User: The surface in question is one face of a small barrel domain, mostly strands with a short helix and some loop at the edge. It offers acidic side chains, small polar ones and a few greasy patches. What are the molecules?

Advisor: The target is a PRC-barrel domain-containing protein from Xanthomonadales, perhaps one domain of it, and the binder is a nanobody. Residues are counted sequentially along each chain shown.

Target sequence: MSLTEQLDLKDGETLRVDSSRQTGPLANIDITNYSVLDARGDVVGKVEYTEDMAIKGFKVTHKAVRTDLEGKTVLQKFW
Starting binder: QVQLVESGGGLVQAGGSLRLSCAASGFTSSIYRMRWYRQAPGKEREWVAAIYTVNGNTYYADSVKGRFTISRDNAKNTVYLQMNSLKPEDTAVYYCNVKLLDILSDSSYYWGQGTQVTVSA

The two are predicted to dock like this:
């Protein structure tokens, strides 16, 4: 299941990549920060998306945290 | 369909150099991270180097810092690994990996088939 399916985006909302970094003991964790844009292109929220690739077998687990513009968590998903 | 094709592997004497290439196709995103991993016989696959296409920042495992350089050709979606001062312990199959950051699908991780690098004493 994709990040966009997990976020319950409203019609016309899209994600813009703001930044990305790599961490973890074998550089196996990807963290990407997105802005949520509405249909007019205005920022209405933020998403921190963490992908943790297992050292063995390379299975990826996911965490997404969506916050509003005041920094309040409005959605958190793991899968 | 995303495809990654590694090339440039071979047999080289210790102290020598090789340049690996990873040609990526089948996507239109310009926002991605490309990586090199390697797997020696009997060992776990390990990370070697990465490049983030947006800002050009490069990252290296400690074991290869100062000897390997990752670079890219944005026009061709091609990433290179220049490997200098090669050692027998660099012997491995080298794999290219792409992490797409412009999320449009269920999968954002892609792997190539690998290219063998063998460093003789």

Structures and outcomes alike are computed here: each result is a forecast change in binding, not a laboratory measurement.

User: Start with two mutations together in CDR3, p.Ser105Asp and p.Tyr109Lys. What do the old residues do?

Advisor: The binder's Ser105 only grazes the target's Ser2. Tyr109 does more: it hydrogen-bonds to Asp30 and lies against Glu51, Met53 and Val60. The double mutant ranks lower than the starting design, which remains the best design so far. The model gives no dependable placement for the new side chains. Lysine could suit the acidic neighbors, but it lacks the ring that covers Met53 and Val60, which may be the cost. The two mutations aren't separated, so neither can be blamed.

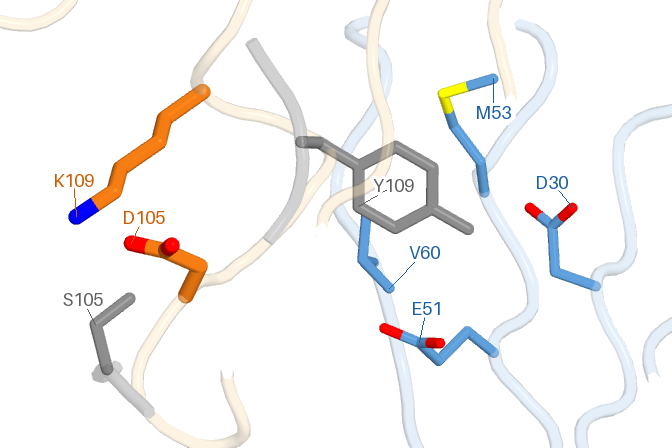
The candidate p.Ser105Asp with p.Tyr109Lys, laid onto the earlier design's pose, near the target's Asp30, Glu51, Met53 and Val60; old side chains are gray, new ones orange and target residues blue. In every panel, a dashed line is a polar contact in that particular model; the text goes by what most predictions agree on, which may be fewer bonds.

User: Next, p.Ile31Val in CDR1 with p.Lys99Gly in CDR3?

Advisor: Ile31 sits against the target's Val17, while Lys99 contacts Asp30 and forms a salt bridge with Glu51. This candidate is less likely to bind, by the model, so the starting design still stands. No trustworthy new contacts can be read. Glycine has no side chain to carry lysine's positive charge, a plausible reason for the drop, though the shorter valine may contribute too.

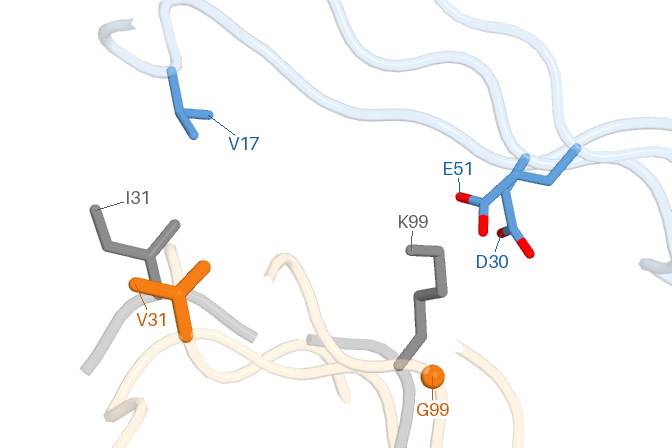
The candidate p.Ile31Val with p.Lys99Gly, near the target's Val17, Asp30 and Glu51.

User: And p.Ile103Phe, also in CDR3?

Advisor: Ile103 makes only light contact with the target's Leu3, Thr4 and Tyr34. With phenylalanine there, computed binding goes down, and the starting design is kept. The model doesn't settle on a reliable position for the ring. Perhaps its bulk is hard to fit here, but the contacts can't confirm that.

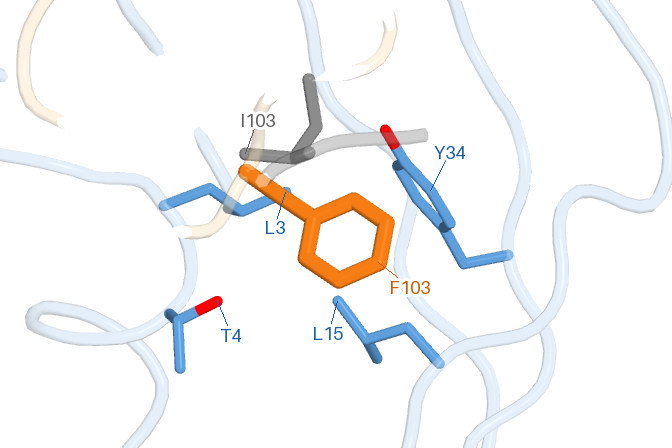
The candidate p.Ile103Phe, near the target's Leu3, Thr4, Leu15 and Tyr34.

User: What about its neighbor, p.Asp102Gln?

Advisor: Asp102 brushes against the target's Val17 and does little else. The candidate ranks level with the starting design, which is retained. Gln102 touches Val17 and Leu15, again only lightly. Swapping a charged side chain for a neutral polar one probably matters little where neither makes a firm contact.

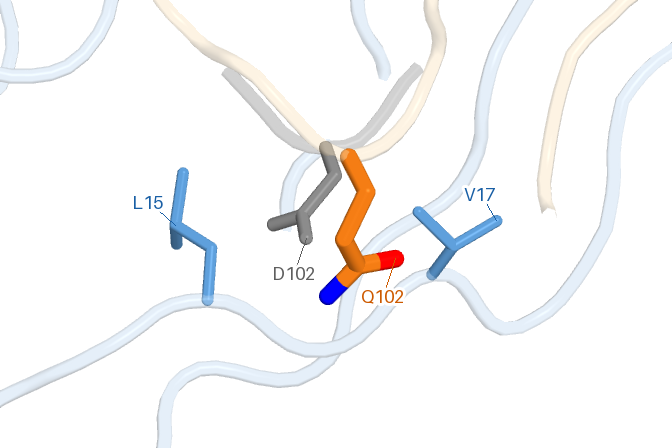
The candidate p.Asp102Gln, near the target's Leu15 and Val17.

User: Now p.Asn55Asp in CDR2 together with p.Leu104Pro in CDR3. Do the old residues touch anything?

Advisor: Neither has a steady contact with the target. The pair is a much better predicted binder than the starting design and becomes the best design so far. The binder's pose shifts. Pro104 now lies against the target's Leu3, Leu15 and Tyr34, with a backbone-to-backbone hydrogen bond to Leu3, while Asp55 lightly touches Ser19 and Ser20. Elsewhere, Tyr52 reaches Arg21 and Gln22, and Arg33 settles against Asp30 but gives up its hydrogen bonds to Ser20. The new nonpolar contacts around Pro104 may help, but the mutations arrive together and the credit can't be divided.

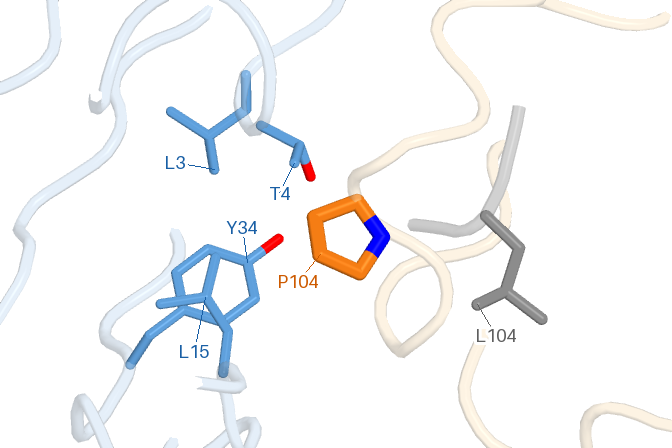
The p.Leu104Pro mutation, with the old binder laid onto the new pose, near the target's Leu3, Thr4, Leu15 and Tyr34.

User: With both of those carried forward, try p.Val54Phe in CDR2.

Advisor: Val54 is packed against the target's Ser19. Phenylalanine is expected to reduce affinity sharply, so the mutation is dropped. Phe54 keeps no steady contact with the target, and Arg33 loses its packing on Asp30. Two contacts made by CDR3 serines, at 105 and 107, also disappear. A large ring may simply be too big for a spot that valine fills.

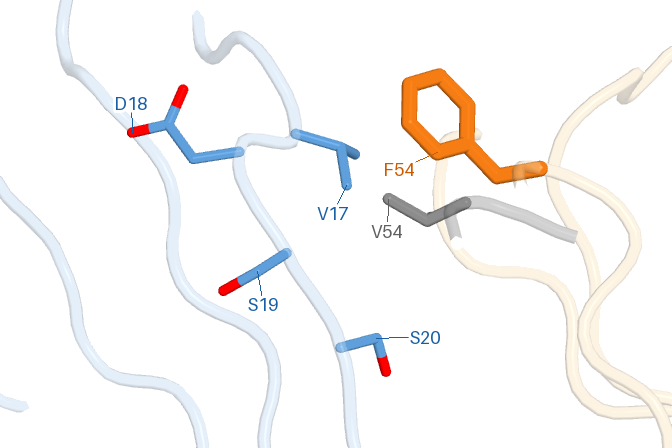
The candidate p.Val54Phe, near the target's Val17, Asp18, Ser19 and Ser20.

User: Then p.Tyr59His, at the far end of CDR2?

Advisor: Tyr59 covers the target's Gln22. The histidine candidate ranks lower, and tyrosine stays. His59 only skims Gln22, and the pose shifts: Trp47 comes away from Gln22, while Arg33 trades its packing on Asp30 for contacts with Ser20, Arg21 and Gln22. Histidine is also a polar ring, but a smaller one, which may explain the weaker cover.

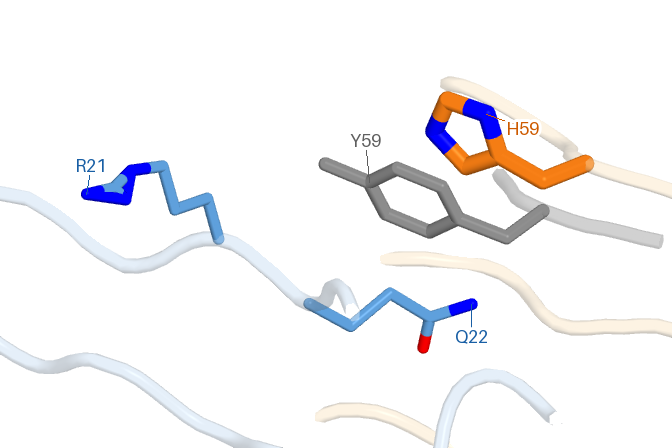
The candidate p.Tyr59His, near the target's Arg21 and Gln22.

User: Back to CDR1, with p.Ile31Met.

Advisor: Ile31 still rests on the target's Val17. By the model, this candidate is more likely to bind, and it becomes the best design so far. Met31 keeps the contact with Val17, and the binder's Val54 now meets Val17 as well. Methionine's long, flexible, nonpolar side chain plausibly suits this greasy spot.

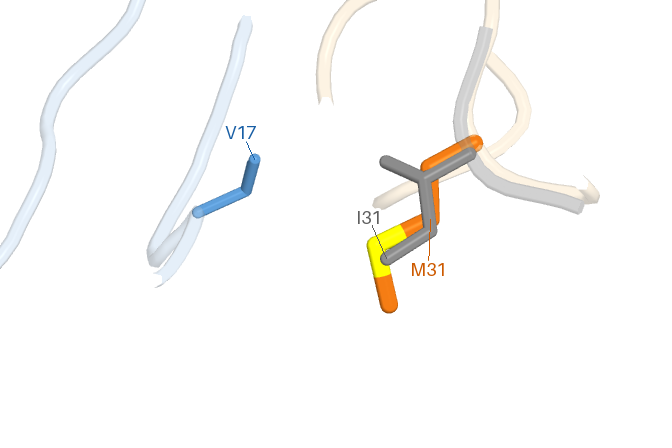
The candidate p.Ile31Met, near the target's Val17.

User: Keeping Met31, what does p.Arg33Ser do?

Advisor: Arg33 packs against the target's Asp30 and forms a salt bridge with it. Serine makes a far poorer predicted binder, so arginine remains. The placement is too uncertain to show what Ser33 touches. The likely reason is charge: serine is neutral and can't replace that salt bridge.

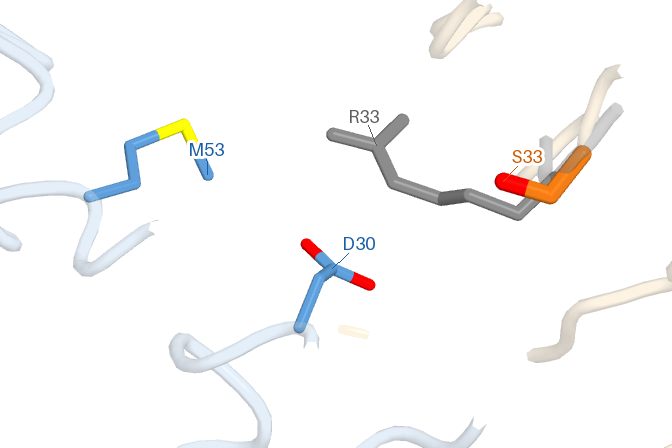
The candidate p.Arg33Ser, near the target's Asp30 and Met53.

User: Position 59 again, this time p.Tyr59Phe, which removes just the hydroxyl?

Advisor: Tyr59 is still lying on the target's Gln22. Computed binding falls steeply, and tyrosine is kept. No firm contacts can be read for Phe59. Since the ring is retained, the lost polar hydroxyl is the natural suspect, although no hydrogen bond from Tyr59 to the target is seen.

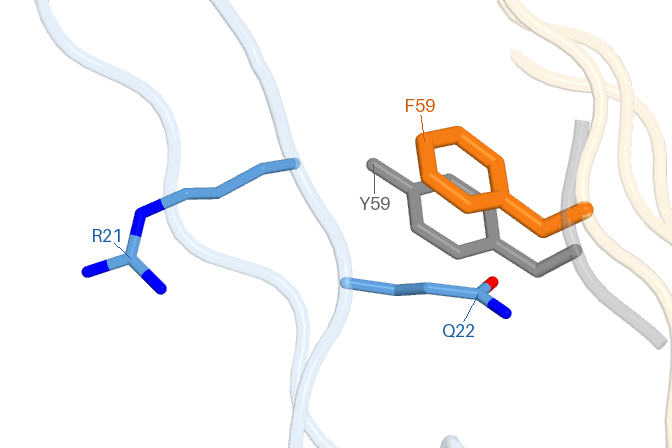
The candidate p.Tyr59Phe, near the target's Arg21 and Gln22.

User: And p.Tyr59Val, which removes the ring too?

Advisor: The same cover over Gln22 is at stake. Valine also ranks far lower than the best design so far, which doesn't change. Again the model leaves the new side chain's position unclear. Valine has neither the aromatic surface nor the hydroxyl, so the fall fits a need for both.

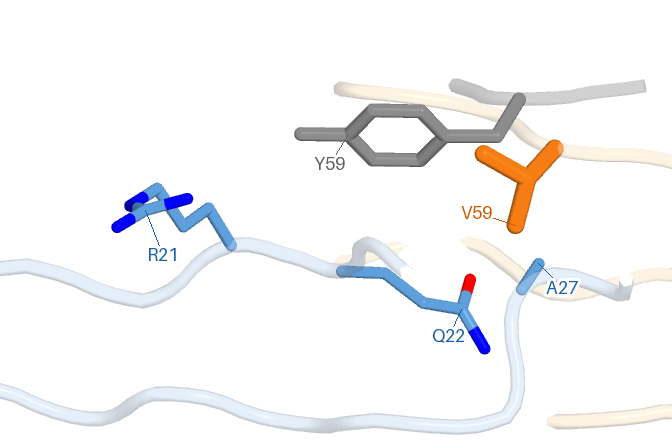
The candidate p.Tyr59Val, near the target's Arg21, Gln22 and Ala27.

User: What of p.Arg35Lys, one positive side chain for another in CDR1?

Advisor: Arg35 hydrogen-bonds to the target's Gln22 and forms a salt bridge with Asp30. Lysine is expected to enhance affinity, and this candidate becomes the best design so far. Lys35 keeps both interactions, as its matching charge allows. The only listed change is a loss, Tyr109's packing on Met53, so the contacts don't explain the gain.

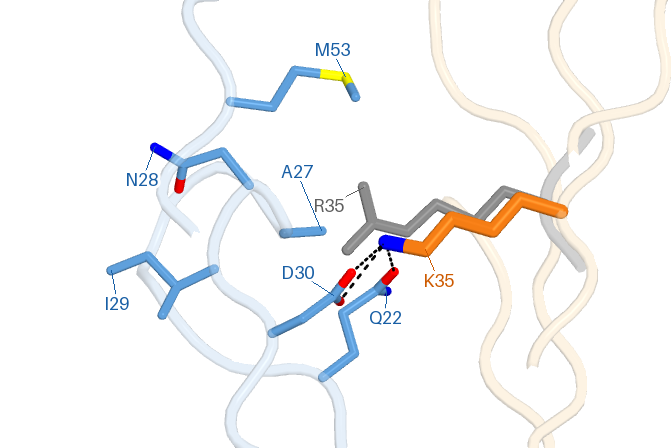
The candidate p.Arg35Lys, near the target's Gln22, Ala27, Asn28, Ile29, Asp30 and Met53.

User: From that design, p.Lys35Ser?

Advisor: Lys35 now holds the hydrogen bond to Gln22 and the salt bridge with Asp30. Serine there makes binding much less likely, by the model, and lysine stays. No dependable pose emerges. Serine is short and uncharged, so it can't keep the salt bridge, which probably accounts for much of the loss.

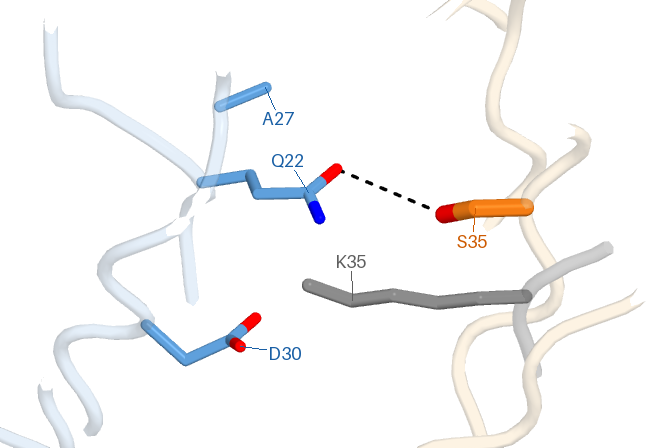
The candidate p.Lys35Ser, near the target's Gln22, Ala27 and Asp30.

User: Two in CDR2 next, p.Asp55Tyr with p.Tyr59Leu?

Advisor: Asp55 now packs on the target's Ser19, and Tyr59 on Gln22. Together the mutations send the candidate far down the ranking, and neither is adopted. The contacts of the new side chains remain unresolved. Leucine lacks the polar ring of tyrosine, in line with the other changes at 59, but the effect of Tyr55 can't be separated from it.

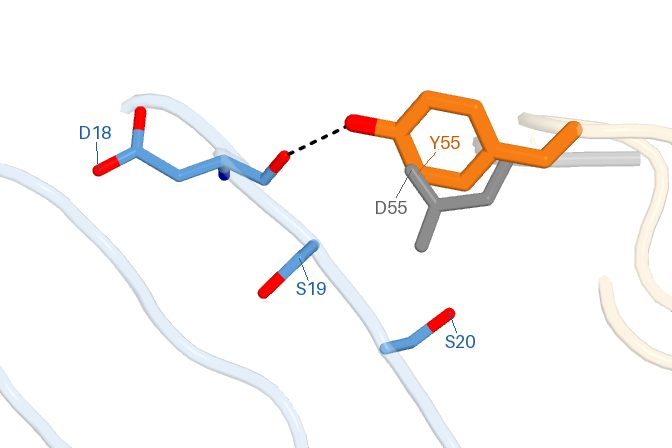
The p.Asp55Tyr mutation, near the target's Asp18, Ser19 and Ser20.

User: Does p.Tyr59Phe fare differently now that Lys35 is in place?

Advisor: Tyr59 has the same partner, Gln22. The answer is no: phenylalanine is again a much poorer predicted binder, and the best design so far holds. This time the pose is readable, and Phe59 still packs on Gln22. Other contacts go: Asp55 with Ser19, Pro104 with Thr4, and Tyr109 with His62. Ring packing alone therefore seems insufficient, and the missing hydroxyl remains the likely reason.

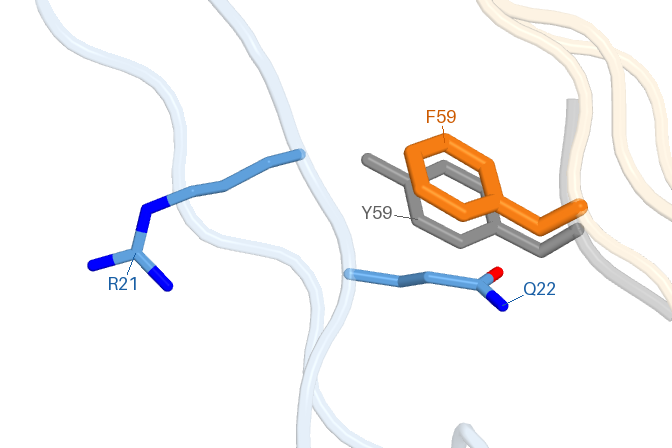
The candidate p.Tyr59Phe in the design carrying Lys35, near the target's Arg21 and Gln22.

User: And p.Leu101Phe in CDR3?

Advisor: Leu101 uses its backbone to hydrogen-bond to the target's Tyr34. Despite that modest role, phenylalanine lowers computed binding by a wide margin, and leucine is kept. Phe101 retains the backbone hydrogen bond and even adds packing on Val17, Ser20 and Thr32. However, Pro104 loses its packing on Thr4, Leu15 and Tyr34. The bulkier ring may disturb the loop, costing more than its own contacts return.

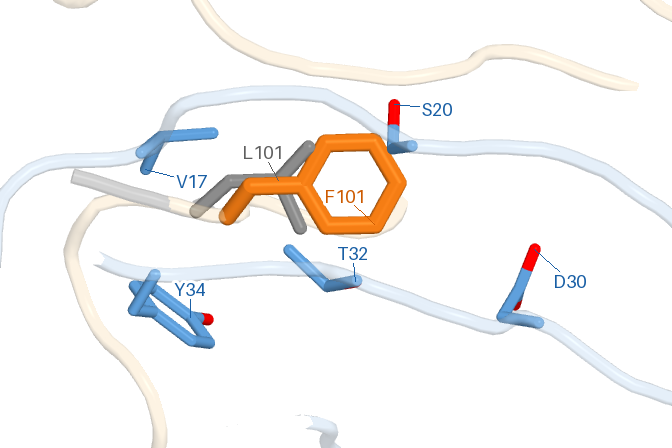
The candidate p.Leu101Phe, near the target's Val17, Ser20, Asp30, Thr32 and Tyr34.

User: Which design is the best overall, then?

Advisor: The one carrying p.Ile31Met, p.Arg35Lys, p.Asn55Asp and p.Leu104Pro, which ranks far above the starting design.

Best binder: QVQLVESGGGLVQAGGSLRLSCAASGFTSSMYRMKWYRQAPGKEREWVAAIYTVDGNTYYADSVKGRFTISRDNAKNTVYLQMNSLKPEDTAVYYCNVKLLDIPSDSSYYWGQGTQVTVSA

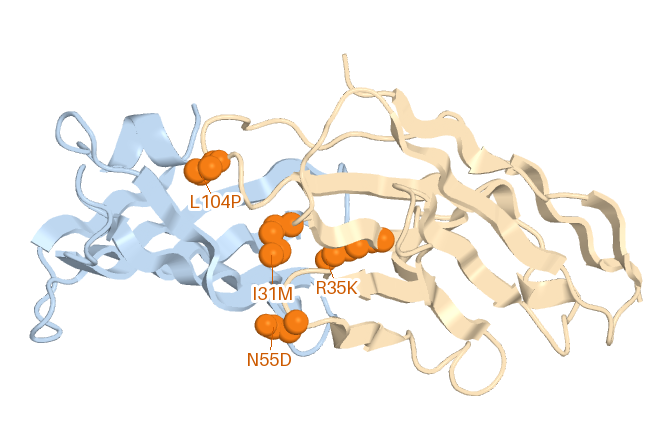
The whole final complex, with the target in pale blue, the binder in pale orange and the side chains that differ from the start as orange spheres.

User: So what does this target want from a binder?

Advisor: The predictions favor positive charge facing the target's Asp30. Position 33 carries arginine, and 35 does better with lysine than arginine; serine at either is strongly disfavored. Position 59 wants tyrosine over Gln22: histidine ranks lower, and phenylalanine and valine much lower.

Near Val17, a flexible nonpolar side chain at 31 is favored, with methionine ahead of isoleucine. Valine suits 54, and leucine suits 101; phenylalanine is best avoided at both, and it also ranks lower at 103. More contacts don't guarantee a better prediction, as Phe101 shows.

Proline at 104, against Leu3, Thr4, Leu15 and Tyr34, and aspartate at 55, beside Ser19, are worth keeping as a pair, since their separate worth is unknown. Tyr109, beside Glu51, Val60 and His62, and Lys99 also look worth keeping, with more doubt, because each was changed only alongside another residue. Position 102 appears tolerant, at least of glutamine. Tyr52 and the framework residues Tyr37, Arg45 and Trp47 also line the interface, but no mutation tests them.